# Minibinder edits against a DUF4259 domain-containing protein

The target was a DUF4259 domain-containing protein from Sphingomonadales.

Target sequence: MGAWGSKFDENDDAADWLDEFESSPNWLSVDAALDLGEDYVEAPEASIVLAACEVVAAGLGNASPQLSETVVAWAKANSTDAAQRKSAAKHAAERVRDDSELQELWSEAEEFSEWQRHVDETISRL

Starting binder: SREEEIERKHRELMEKIDRTREAALEIIAKPLGPAEAKRVALEVLARIDELRDEVEAARRAQGPESAEAFREHRRQLFLFQLEIDRYRKEVLAQ

Modelled complex:
Amino acid sequence: MGAWGSKFDENDDAADWLDEFESSPNWLSVDAALDLGEDYVEAPEASIVLAACEVVAAGLGNASPQLSETVVAWAKANSTDAAQRKSAAKHAAERVRDDSELQELWSEAEEFSEWQRHVDETISRL
Amino acid sequence: SREEEIERKHRELMEKIDRTREAALEIIAKPLGPAEAKRVALEVLARIDELRDEVEAARRAQGPESAEAFREHRRQLFLFQLEIDRYRKEVLAQ
Repeated sequence: MGAWGSKFDENDDAADWLDEFESSPNWLSVDAALDLGEDYVEAPEASIVLAACEVVAAGLGNASPQLSETVVAWAKANSTDAAQRKSAAKHAAERVRDDSELQELWSEAEEFSEWQRHVDETISRL
Repeated sequence: SREEEIERKHRELMEKIDRTREAALEIIAKPLGPAEAKRVALEVLARIDELRDEVEAARRAQGPESAEAFREHRRQLFLFQLEIDRYRKEVLAQ
């Protein structure tokens, strides 16, 4: 299933990434997701950025209720590591919000302002 | 490599196309679903079949233009998925 809602886990790319992450949680996967170069950010990568940002937010004590309890527990147990990723997560999420294929796709949908609000809420928790 | 990237993106698109096609068929299969939902699902199904052919053609081109073509394909697929999922939620809620 491609995208069925505007929340961070309501698309195939984020859901698949989160399922794999939950089976073997690690910060290397988060770092890889957040490492956006200067190239155009395509929608699958942008969706995964937002999911990785939610893992970081969970480690800061600000977990979304939609993130699995297993992932939340792991992230909170590694809160110092999450804190080290705070700035990178915020900058990556802002890049997705402002300058990405995902933003362009949502700008064509009636749910655009809802999606913008969800991304801003994620950023506010970083 | 570019070839590996193109094959990966092709696989991702084909999987999403298949999932959207399945969702459209699910709407069509409901015996008492709204006629408008079935009409939209049939239209999306026909467009999804055309999109699959275009994605295959873009993969076979194996050029720098394949990435731009895949971007347009993702845009079309995204809009089809949202339209189908609006009706799917309505149909499944009954």

All structures and outcomes were computed, not measured, with each effect judged by comparing predicted interfaces.

## 1. L79→H and Q81→L

These helix 3 edits were predicted to diminish binding sharply. Binder Q81 had rested on target G2 and hydrogen-bonded to the A3 backbone, which a leucine side chain cannot do; binder L79 had only grazed target E108. The variant could not be placed reliably, leaving the cause unresolved.

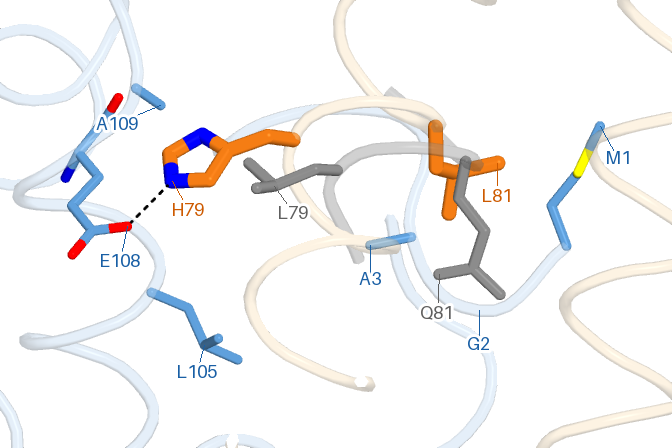
Q81→L and L79→H near target G2, A3 and E108, with old side chains gray, new ones orange and target residues blue. These views use one predicted model apiece and draw its polar contacts as dashes; the description keeps to bonds found in a majority of the models.

## 2. R75→E and Q81→K

This variant was a poorer predicted binder. In helix 3, R75 had lain against target L105 and formed a salt bridge with E108. Glutamate might repel that acid, but the binding geometry was uncertain and Q81→K may also have contributed.

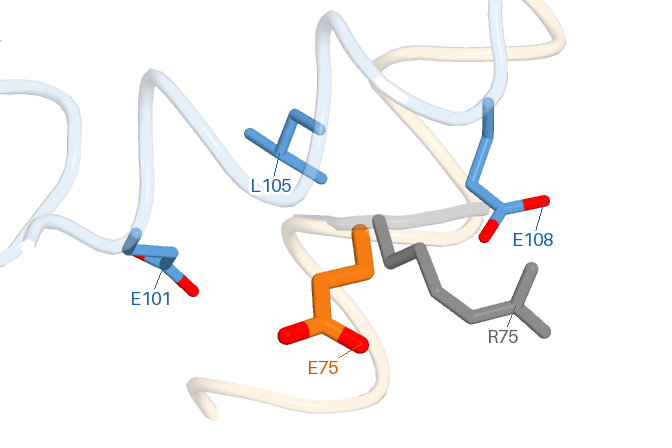
R75→E near target E101, L105 and E108.

## 3. R71→A and L82→F

Together, these edits were predicted to diminish binding greatly. Binder R71 and L82, both in helix 3, had touched target Y40 and W106, respectively. Alanine may have been too short or phenylalanine too bulky, though no dependable model of the complex emerged.

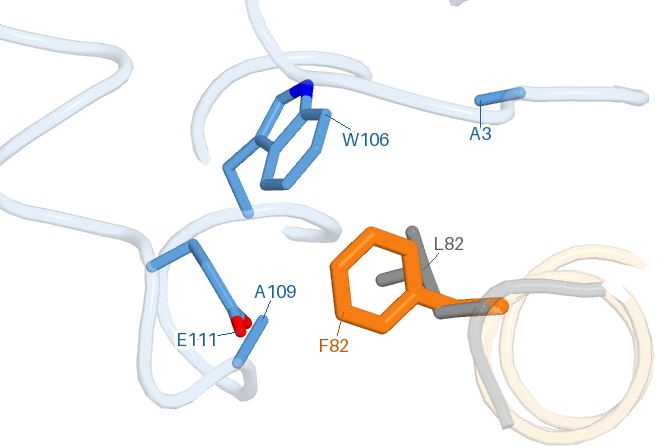
L82→F near target A3, W106, A109 and E111.

## 4. Q81→E and D85→V

Predicted binding was essentially unchanged, and the starting design remained the incumbent. Binder E81 stayed against target G2 without the A3 backbone hydrogen bond, while V85 met target W4 as aspartate had. Binder R74 lost its salt bridge with target E42.

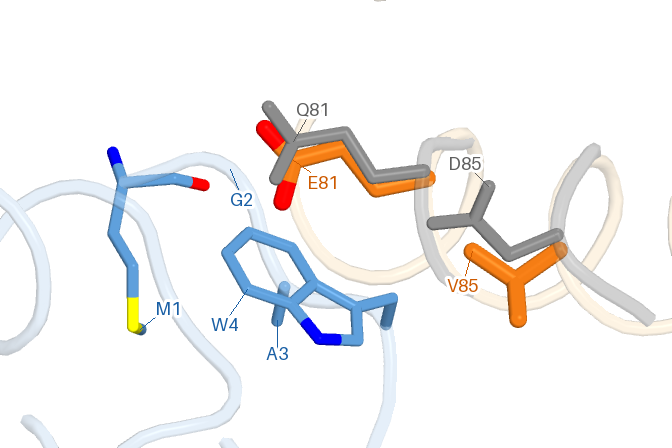
Q81→E and D85→V near target G2, A3 and W4.

## 5. L82→R

This edit was predicted to boost binding, and the variant became the incumbent. Arginine kept leucine's contact with target W106, reached A109, hydrogen-bonded to the A3 backbone and formed a salt bridge with E111. Its long stem and charged tip apparently suited a site where an aromatic ring borders an acidic loop.

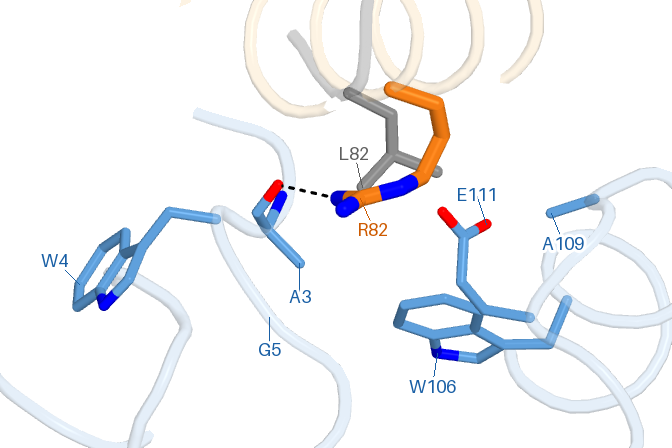
L82→R near target A3, W106, A109 and E111.

## 6. H73→M and D85→V

The pair gave a better predicted binder and was carried forward. Neither residue at binder position 73 touched the target consistently. V85 kept the contact with target W4, and binder Q81 now joined it. A nonpolar side chain plausibly suited tryptophan better than aspartate did, although the two edits' effects could not be separated.

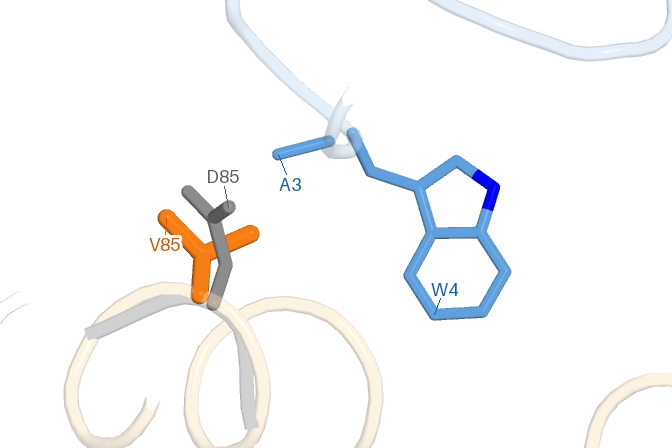
D85→V near target A3 and W4.

## 7. Q81→E and R82→M

This variant was a poorer predicted binder than the incumbent, in which R82 now hydrogen-bonded to the target's W4 backbone. Methionine lay against target A3 and W106 but lost that bond and the A109 contact. Binder E81 left target W4 for backbone hydrogen bonds with G2 and A3, which apparently did not compensate.

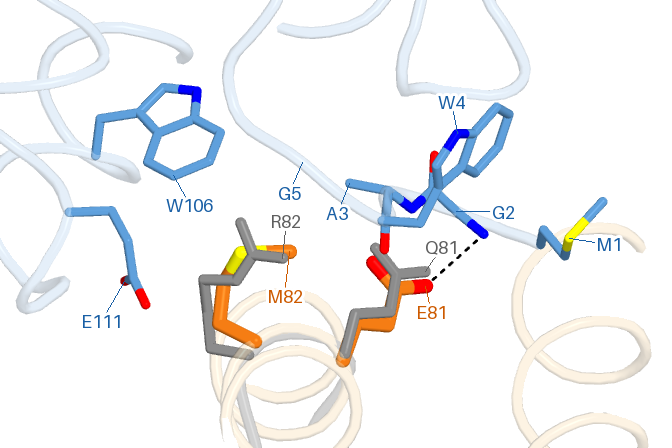
R82→M and Q81→E near target G2, A3, W4 and W106.

## 8. Q81→E and R82→Q

These edits were also predicted to diminish binding. Binder E81 again bonded to the target backbone, while Q82 retained only the W106 contact. Glutamine can donate hydrogen bonds, but it probably lacked the reach or charge to replace arginine.

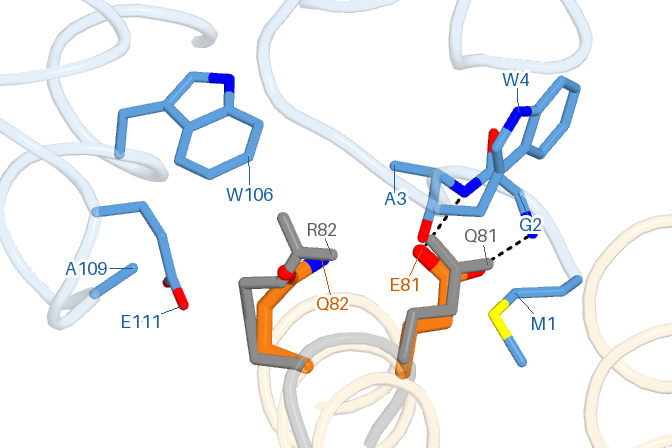
R82→Q and Q81→E near target G2, A3, W4 and W106.

## 9. D18→F

The edit left predicted binding about level and was not kept. Neither side chain at this helix 1 position made lasting contact with the target. A new salt bridge between binder R71 and target E42 brought no evident gain.

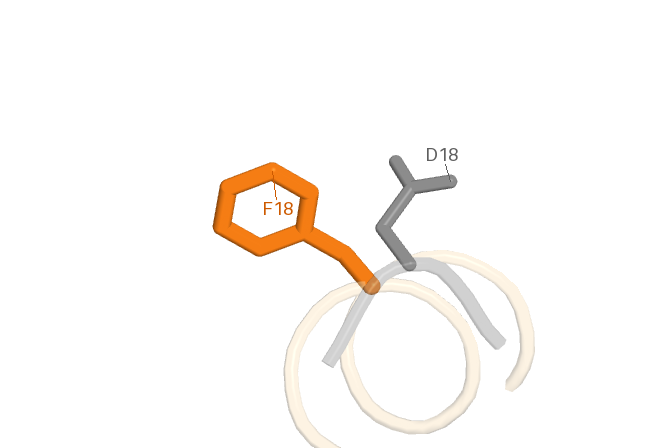
D18→F, with no target residue close enough to be drawn.

## 10. R8→K and R74→H

A much poorer predicted binder resulted. In helix 3, R74 had bridged target E42 and E101 while resting on P44; the shorter, mostly neutral histidine only brushed A43, E101 and L105. Losing both salt bridges probably outweighed the one that K8, in helix 1, gained with target E45.

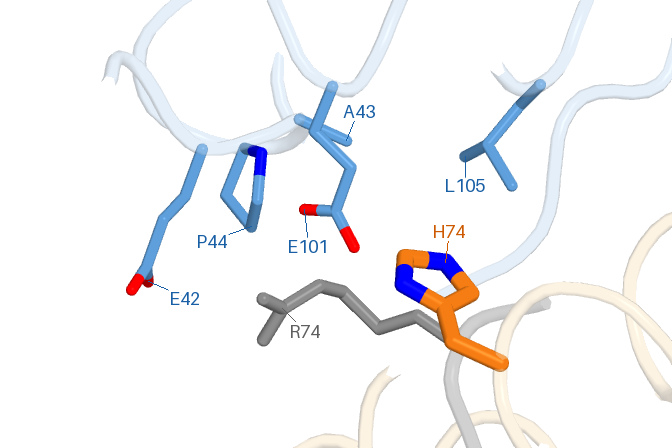
R74→H near target E42, P44 and E101.

## 11. K16→Y and Q81→Y

The two edits were predicted to diminish binding severely. Position 16, in helix 1, exchanged a salt bridge with target D13 for contacts with M1 and G2, including an M1 backbone hydrogen bond. Binder Y81 lay on target G2 and A3 instead of W4. The binder shifted and its R74 lost target E42, suggesting that the rings were hard to accommodate.

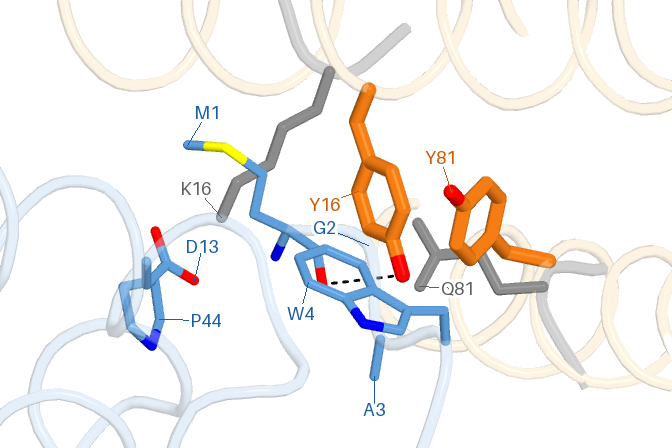
K16→Y and Q81→Y near target M1, G2, A3, W4 and D13.

## 12. K16→N and R82→T

This variant was a poorer predicted binder. Binder N16 touched target M1 but gave up the D13 salt bridge. T82 still met target W106 and A109 without bonding to the W4 backbone. Removing two positive charges may have been costly against such an acidic surface.

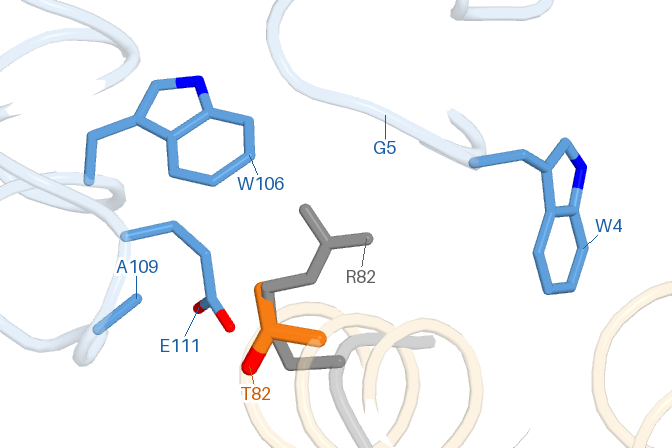
R82→T near target W4, W106 and A109.

## 13. M73→H and R82→L

Restoring these two starting residues was predicted to diminish binding substantially. Binder position 73 still had no regular partner, whereas L82 kept only target W106, losing A109 and the W4 backbone bond. This agreed with variant 5, although M73→H may have added to the loss.

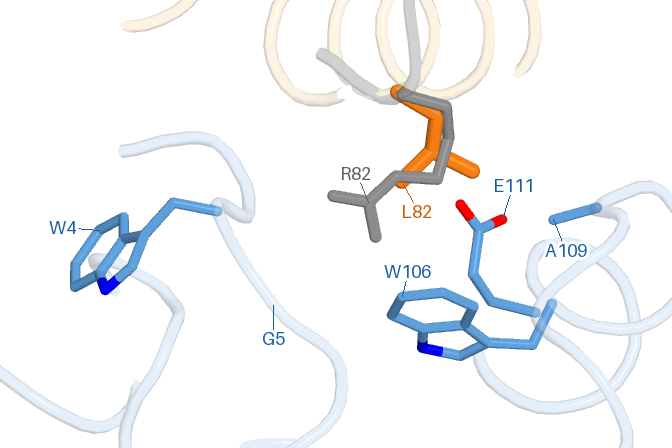
R82→L near target W4, W106 and A109.

## 14. K16→H and L79→K

Predicted binding hardly moved, so the incumbent stood. Binder H16 replaced the salt bridge to target D13 with hydrogen bonds to D13 and the M1 backbone. Binder K79 turned a marginal contact with target E108 into a salt bridge. One charge pair may simply have offset the other.

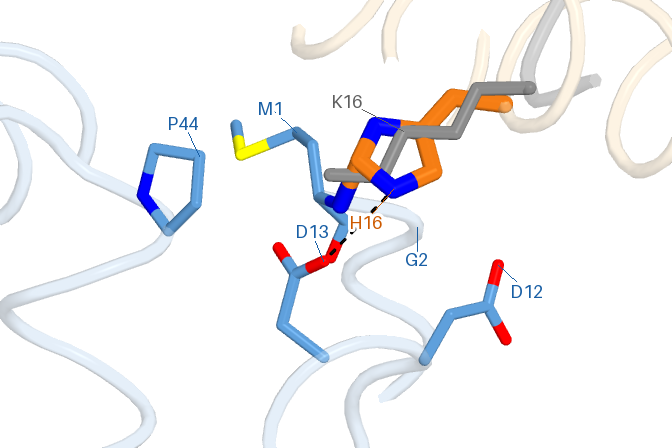
K16→H near target M1 and D13.

## 15. H10→K and Q81→E

This variant was a better predicted binder and became the incumbent. Binder E81 traded target W4 for hydrogen bonds to the G2 and A3 backbone. Position 10, in helix 1, made no steady contact before or after, though lysine's charge might have helped at a distance. Because E81 made the same bonds in variants 7 and 8, their losses more likely arose from replacing R82.

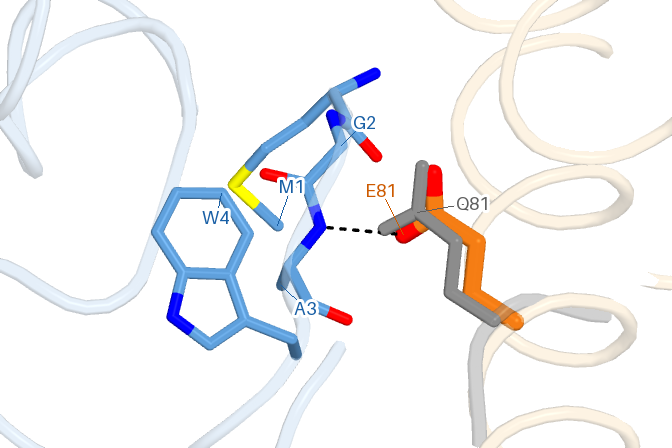
Q81→E near target G2, A3 and W4.

## 16. K38→E and E81→A

The pair was predicted to boost binding and was carried forward. Binder A81 gave up the backbone bonds and settled against target W4, while position 38, in helix 2, remained without a stable contact. The binder shifted, and R52 of helix 2 gained a salt bridge with target D13. This came despite binder D49 nearing the like-charged target D12 and binder K9 losing target E42. The small alanine may have allowed the shift, but it was not tested alone.

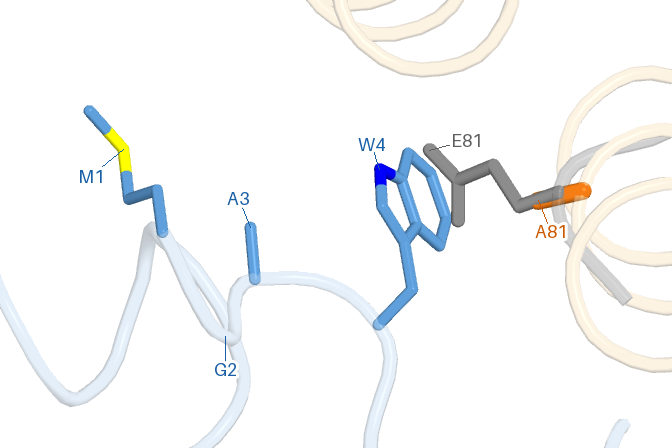
E81→A near target G2, A3 and W4.

## 17. E12→I and R82→M

These edits produced a far poorer predicted binder. Binder position 12, in helix 1, had no persistent contact in either form. M82 lay against target A3, W4 and W106 but lost A109, the W4 backbone bond and the E111 salt bridge; binder K89 also lost E111. Nonpolar contact again seemed an inadequate substitute for arginine's polar tip.

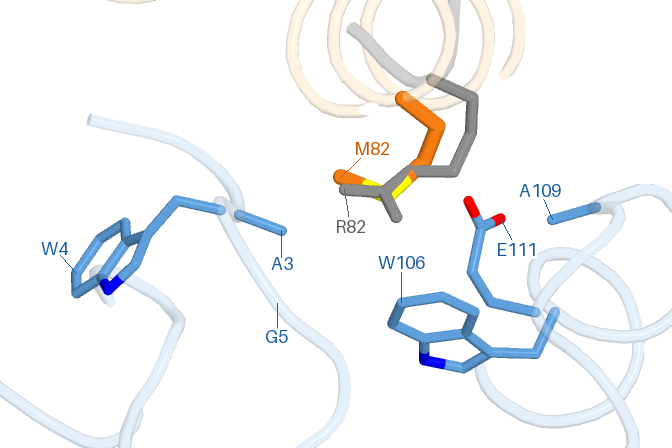
R82→M near target A3, W4, W106 and E111.

## Final design and target preferences

Variant 16 was the best overall and a far better predicted binder than the start, with a confidently modelled interface. It carried H10→K, K38→E, H73→M, Q81→A, L82→R and D85→V.

Final binder: SREEEIERKKRELMEKIDRTREAALEIIAKPLGPAEAERVALEVLARIDELRDEVEAARRAQGPESAEAFREMRRQLFLFAREIVRYRKEVLAQ

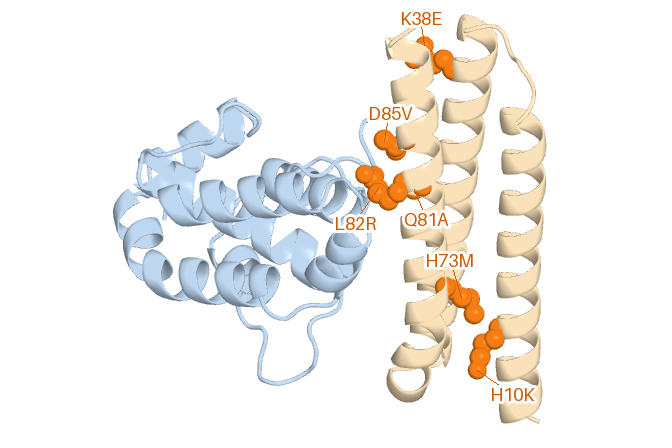
The final complex, with the target pale blue, the binder pale orange and side chains that differ from the start as orange spheres.

The predictions favored positive side chains along binder helix 3, facing the target's glutamates. Arginine at 82 had the clearest support, combining contact with target W106, a backbone hydrogen bond and an E111 salt bridge. Binder R74 paired with target E42 and E101, R71 with E42, R75 with E108, R86 with E110 and K89 with E111.

They also favored nonpolar cover for the target's tryptophans. Binder F78 lay against target L105 and W106, while target W4 was met by a small A81 and by L45, I48 and R52 of helix 2. Binder D49 hydrogen-bonded to W4, and R52 also paired with target D13.

The predictions disfavored replacing R82 with a neutral residue. On weaker evidence from paired edits, they also argued against removing the arginines at 71, 74 or 75, or placing leucine, lysine or tyrosine at 81.